Scientist: The target is bacterial uroporphyrin-III C-methyltransferase: MGTLSLKRAYVPPDPNDGIRLLIDRLWPRGVSRSEAAIDCWMKEIAPSVPLRKWFGHDPARFAEFSERYREELDENPEAVAQLCDMVRQHDVTLVYAARDPHINHARVLAEYLAEHECSPNATT

The starting nanobody is: EVQLVESGGGLVQPGRSLTLSCAASGFTFSNSQMGWYRQAPGKQRELVAAIMSRFTWYADSVKGRFTISRDNAKNSIYLQMNSLRPEDTALYYCAAFDMDSAQEYWGQGTQVTVSS

The two are predicted to dock like this:
Amino acid sequence: MGTLSLKRAYVPPDPNDGIRLLIDRLWPRGVSRSEAAIDCWMKEIAPSVPLRKWFGHDPARFAEFSERYREELDENPEAVAQLCDMVRQHDVTLVYAARDPHINHARVLAEYLAEHECSPNATT
Amino acid sequence: EVQLVESGGGLVQPGRSLTLSCAASGFTFSNSQMGWYRQAPGKQRELVAAIMSRFTWYADSVKGRFTISRDNAKNSIYLQMNSLRPEDTALYYCAAFDMDSAQEYWGQGTQVTVSS
């Protein structure tokens, strides 16, 4: 069983990151492909385009966003199972672009994985 | 033009082996996430094996029996299928996700039939 960490795409990669999974639907603006060291871009695990646009990174909407994103994850068992297998077998860092380290989909996903016994508690 | 061309399917007896090949062109192969999917009659398409730059992934139903591999010089991936079972009977698709263009591509599939 590996560790699960979260890291903003704009923080430089570290060898201790393990497998670096980009979990955004869009590539982070201004991040070089060669410097990002992304091992896998898992677009299908990201929140749907409508949900992301509705959320708009609004803190007041985060509680509802979290509930709706969990519902989307419940309806995407194949992608969740693939991610769960990776986290069980490797040290994994979830890479995301959102500015707020506490109010973002990566936080929700990490909590979801822990609730489903895929990982220990996330490390930031 | 992007193309993914699968080959190597056929009719085999249970317990035998097959090797599937997928030749790719028209995108940056070395920076792509690739995999094999299958769809049995009356079932949804499922991911069987995937290969990325530093790791592979396998569905539980094929772990220990199937091996995915990649040859960047030939722009190809392979699926070595050992100890085949009737339940492995399906149309097998090669798929690619090109991280440079953010586009997903699919082959037309190759049939694998495992029957006594």

Colleague: Every structure and binding effect here comes from calculation, not experiment.

Scientist: Numbering sequentially along each chain, what does the binder edit Met52→Phe do? This CDR2 methionine rests against target Cys40.

Colleague: Computed binding goes down. No reliable pose emerges, perhaps because a rigid ring fits poorly where the flexible methionine sits.

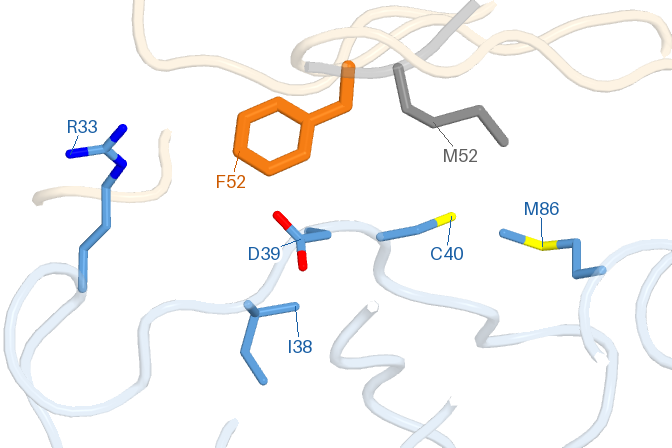
Met52→Phe near target Cys40 and Met86, with the old side chain gray, the new orange and target residues blue. Dashes in these pictures mark polar contacts in a single prediction; the text counts only contacts that most of the models share.

Scientist: And Phe55→Arg/Phe97→Leu? Phe55 covers target Ile19, Cys40 and Met86, while Phe97, in CDR3, meets target Trp41 and Lys43.

Colleague: A large predicted loss, with no dependable pose. Removing two aromatic rings probably costs hydrophobic contact, but their effects can't be separated.

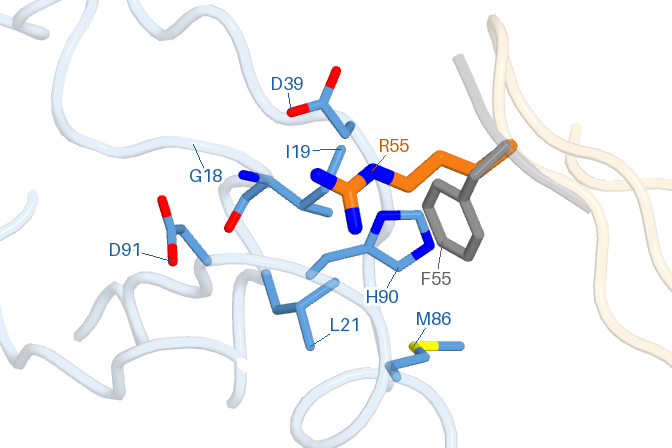
Phe55→Arg overlaid on the earlier pose, near target Ile19 and Met86.

Scientist: What about Phe55→Tyr, at that same hydrophobic patch?

Colleague: It comes out ahead in the prediction and becomes the working design. Tyr55 lies against target Met86 and His90 and hydrogen-bonds to Asp85 and the Gln82 backbone. Binder Ser53 gains a hydrogen bond to target Asp39, while binder Trp57 loses one to Asp85. The hydroxyl seems to suit the patch's polar rim.

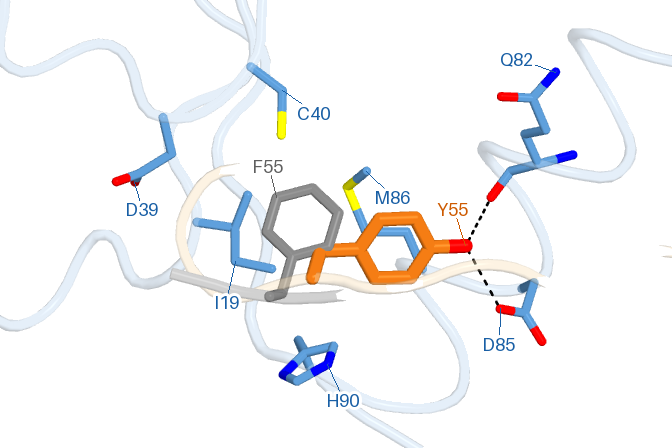
Phe55→Tyr among target Gln82, Asp85, Met86 and His90.

Scientist: How does Gln33→Met/Arg54→Tyr fare? Gln33, in CDR1, touches target Cys40 and Trp41, hydrogen-bonding to the latter's backbone. Arg54 bonds to the target's Gly18 backbone and forms a salt bridge with Asp39.

Colleague: The calculation strongly disfavors it, and the pose is uncertain. Losing the amide, the positive charge or both could explain that.

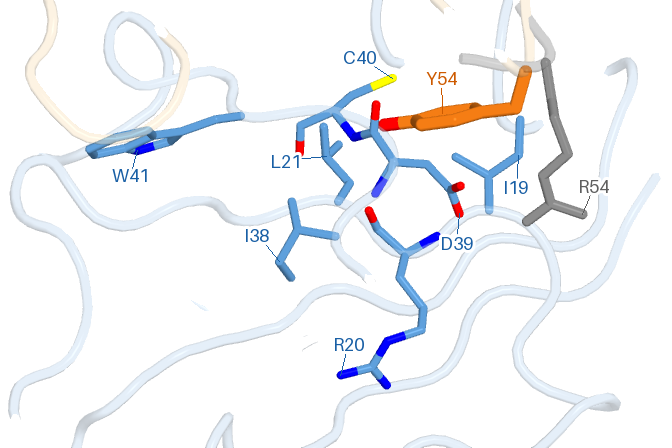
Arg54→Tyr overlaid on the earlier pose, near target Ile19 and Asp39.

Scientist: And Met52→Phe with Tyr55 in place? The methionine still touches target Cys40.

Colleague: Computed binding falls sharply, without a convincing pose. The ring again seems hard to accommodate.

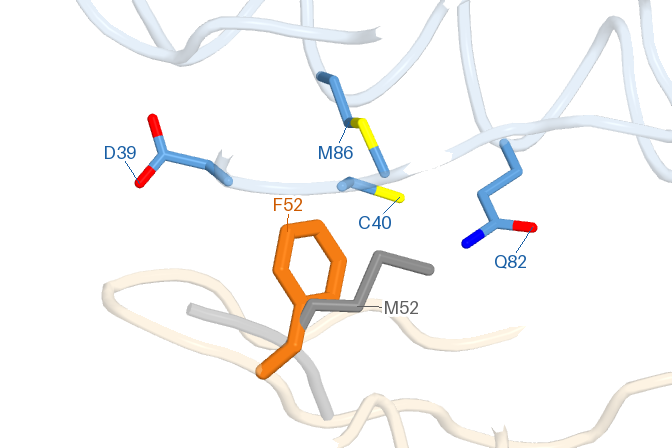
Met52→Phe beside target Cys40, Gln82 and Met86.

Scientist: What about Tyr55→His/Trp57→Leu? Tyr55 hydrogen-bonds to target Gln82 and Asp85, and Trp57, also in CDR2, leans on both.

Colleague: The pair is predicted to be tolerated, with no real gain, so the working design stands. In a shifted pose, His55 meets target Ile19 and His90, and Leu57 meets Asp85, Met86 and Gln89. Binder Arg45 gains a salt bridge with target Glu78. The new contacts may offset those lost.

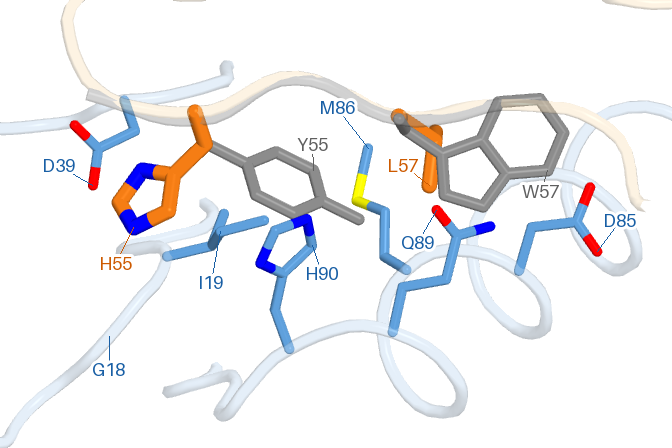
Tyr55→His/Trp57→Leu near target Ile19, Met86 and His90, with the old binder overlaid on the new pose.

Scientist: And Met52→Arg/Met99→Trp? Met52 touches target Cys40. Met99, in CDR3, lies against target Trp41, and its backbone hydrogen-bonds to Arg33.

Colleague: Together they are predicted to be very damaging, and no trustworthy pose results. Burying a charge at 52 might be responsible, but this design doesn't isolate either edit.

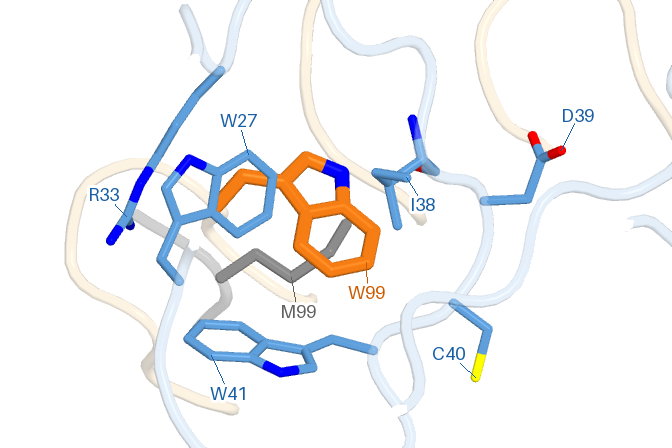
Met99→Trp near target Arg33, Ile38 and Trp41.

Scientist: What does Met52→Ser do to that contact with target Cys40?

Colleague: It brings a large predicted loss and leaves the pose unresolved. With phenylalanine also disfavored, this position seems to prefer a medium-sized nonpolar chain.

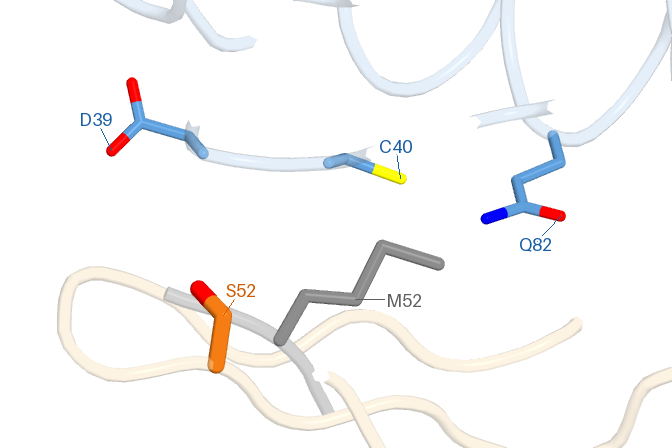
Met52→Ser beside target Asp39 and Cys40.

Scientist: And Arg54→His, where arginine holds target Asp39 and the Gly18 backbone?

Colleague: That comes out far behind in the prediction, with no reliable placement. Histidine is shorter and mostly neutral, so it probably cannot sustain the salt bridge.

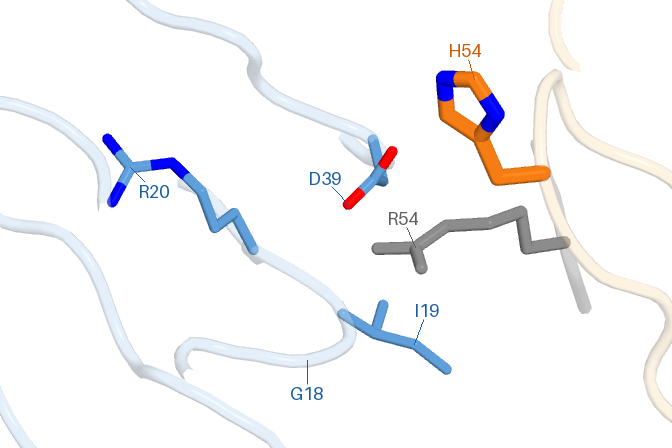
Arg54→His near target Gly18 and Asp39.

Scientist: How about Asp100→Gln? This CDR3 aspartate only grazes target Arg33.

Colleague: Computed binding goes down. Glutamine grazes it too, so the contacts don't explain the loss, though longer-range charge attraction may matter.

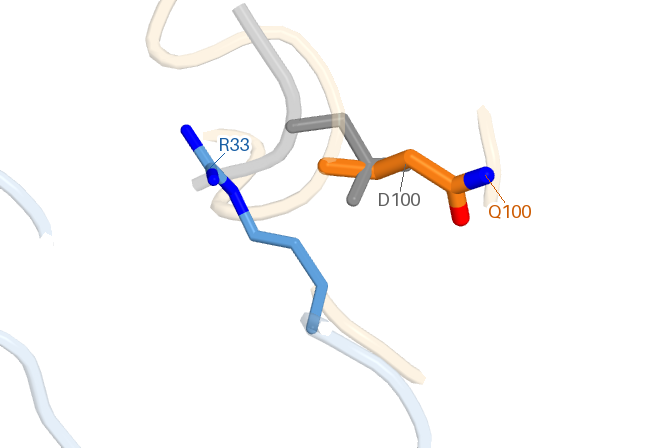
Asp100→Gln near target Arg33.

Scientist: And Met99→Leu, where methionine meets target Trp41 and Arg33?

Colleague: It is heavily disfavored by the calculation, and its pose is uncertain. The shorter, branched leucine may not spread across the target's tryptophan as well.

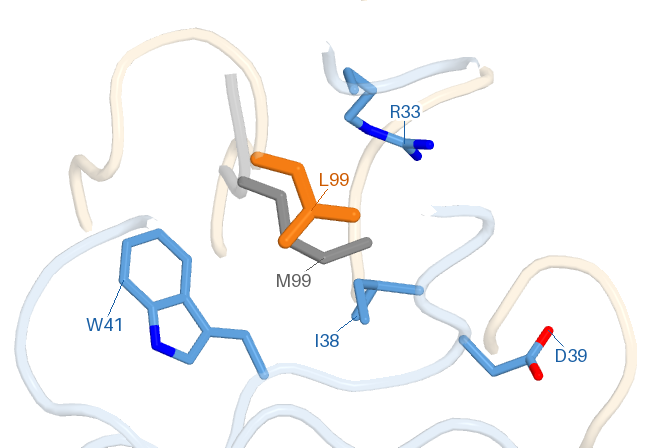
Met99→Leu beside target Arg33 and Trp41.

Scientist: What about Gln33→Asn/Trp57→Leu? Gln33 contacts target Cys40 and Trp41, and Trp57 contacts target Gln82 and Asp85.

Colleague: A large predicted gain, and both edits enter the working design. The pose shifts: Asn33 hydrogen-bonds to the target's Asp39 backbone, and Leu57 rests on Met86. Binder Tyr55 moves its hydrogen bond from the backbone of target Gln82 to that of Gly18. Binder Met52 loosens from target Cys40, and binder Ser53 loses its bond to Asp39. Smaller side chains may let the binder settle differently, but neither edit can take the credit alone.

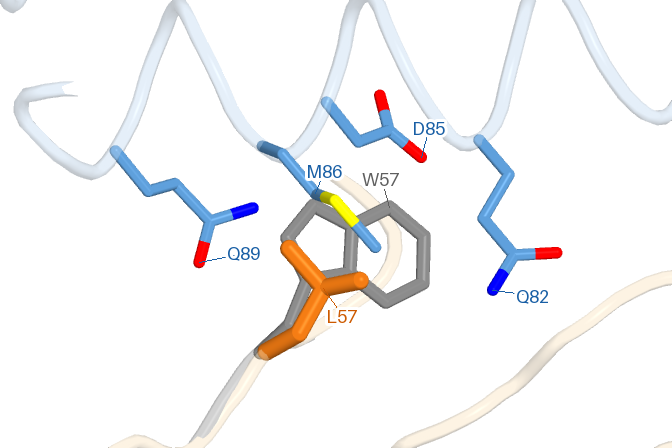
Trp57→Leu near target Asp85 and Met86, with the old binder overlaid on the new pose.

Scientist: And Tyr55→Gly? The tyrosine now touches target Gly18, Ile19, Asp39 and His90.

Colleague: Computed binding drops steeply, leaving no credible pose. Glycine removes both ring and hydroxyl, probably emptying the patch and loosening CDR2.

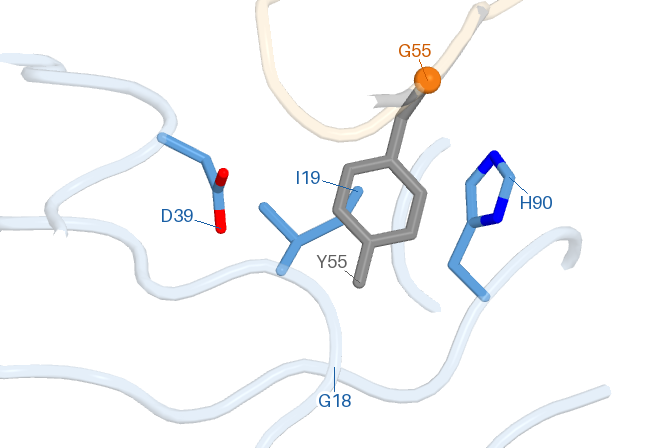
Tyr55→Gly overlaid on the earlier pose, near target Gly18, Ile19 and His90.

Scientist: How does Met99→Trp fare alone? The methionine now lies against target Ile38 and Trp41, its backbone bonded to Arg33.

Colleague: The calculation favors it, and it joins the working design. Trp99 keeps that bond and spans target Ile38, Asp39, Cys40 and Trp41, so its broad ring probably covers this loop better. Binder Gln44 and Arg45 gain contact with target Pro77 and Glu78. Target Lys43 trades contact with binder Phe97 for a hydrogen bond to the binder's Ala102 backbone.

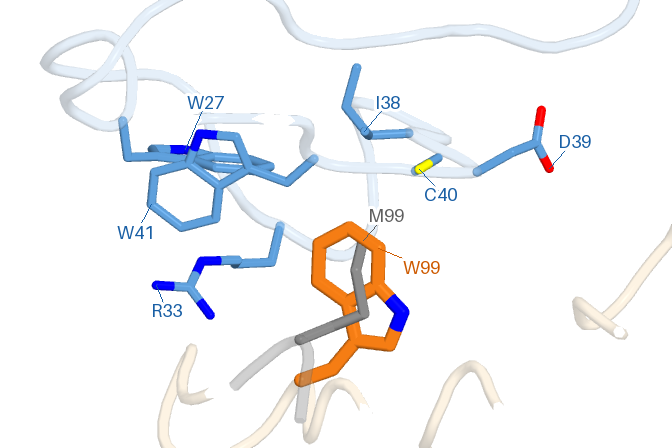
Met99→Trp beside target Arg33 and the Ile38 to Trp41 loop.

Scientist: And Met52→Leu? The methionine now only brushes target Ile19, Asp39 and Cys40.

Colleague: Predicted binding is about level, so methionine stays. Leu52 contacts target Cys40 and Met86, and binder Ser53 regains its bond to Asp39, but binder Arg54 loses its bond to target Gly18. These changes plausibly cancel.

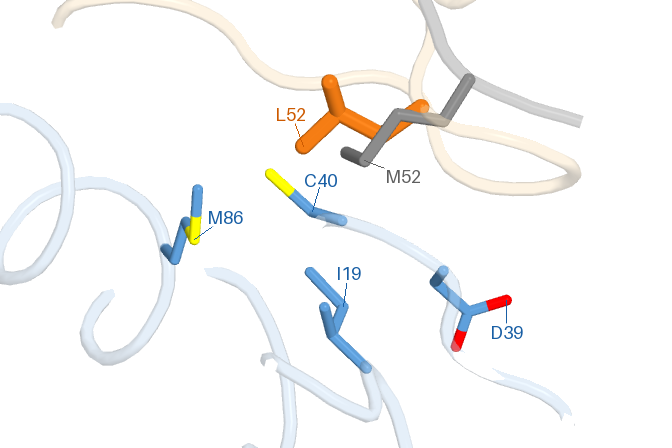
Met52→Leu near target Cys40 and Met86.

Scientist: What about Asn33→Tyr/Tyr58→Phe? Asn33 bonds to the target's Asp39 backbone, while the backbone of Tyr58, in CDR2, bonds to target Gln89.

Colleague: This design falls far behind in the prediction. Phe58 keeps its bond, but Tyr33 lies against target Gln82 and Met86 in a shifted pose. Binder framework residues Tyr37, Gln44 and Arg45 lose contacts with target Gln82, Pro77 and Glu78. Bulk at 33 may displace the binder, though neither edit is isolated.

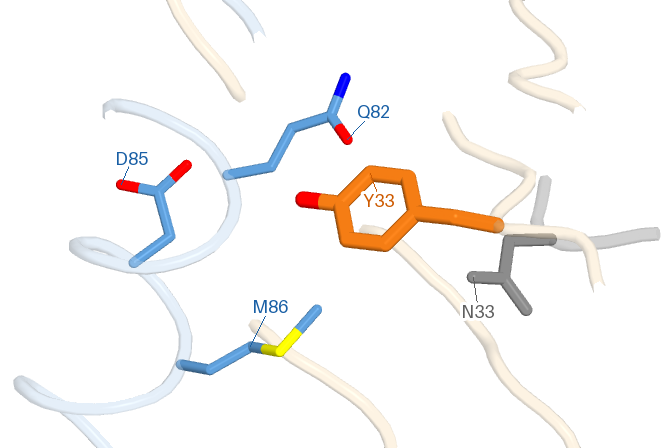
Asn33→Tyr near target Gln82 and Met86, with the old binder overlaid on the new pose.

Scientist: And Met52→Thr, at that light contact with target Ile19, Asp39 and Cys40?

Colleague: A predicted loss. Thr52 makes no lasting target contact, and binder Tyr37 and Tyr55 lose their hydrogen bonds to target Gln82 and Gly18. A longer nonpolar chain may help support neighboring residues.

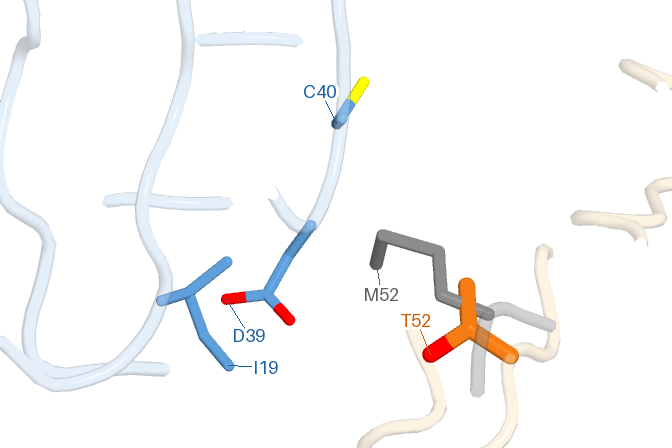
Met52→Thr near target Ile19, Asp39 and Cys40.

Scientist: Which design is best overall?

Colleague: The one carrying Gln33→Asn/Phe55→Tyr/Trp57→Leu/Met99→Trp, far ahead of the start in predicted binding, with a confidently modelled interface: EVQLVESGGGLVQPGRSLTLSCAASGFTFSNSNMGWYRQAPGKQRELVAAIMSRYTLYADSVKGRFTISRDNAKNSIYLQMNSLRPEDTALYYCAAFDWDSAQEYWGQGTQVTVSS

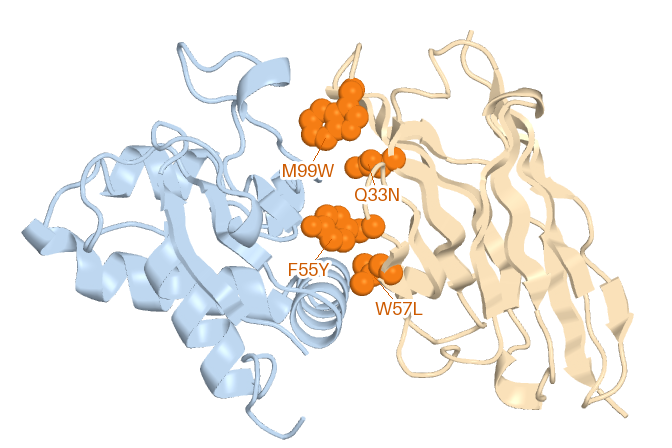
The final complex, with the target pale blue, the binder pale orange and side chains that differ from the start as orange spheres.

Scientist: So what does this target want from a binder?

Colleague: The predictions favor engaging the target's Ile38 to Trp41 loop with a broad tryptophan at binder position 99 and an arginine at 54 that pairs with Asp39. They favor tyrosine at 55, offering a ring and a hydrogen bond near target Gly18, Ile19 and His90. As a pair, they favor a short amide at 33 for the target's Asp39 backbone and leucine at 57 for Met86.

Binder Phe97 against target Trp41 and the framework contacts along the target's Pro77 to Arg88 helix round out the modelled interface, though none is varied alone. Binder position 52 suits methionine or leucine, and aspartate is preferred to glutamine at 100.

The predictions argue against phenylalanine or small polar residues at 52, histidine at 54, glycine at 55, leucine at 99 and, less certainly, a bulky ring at 33.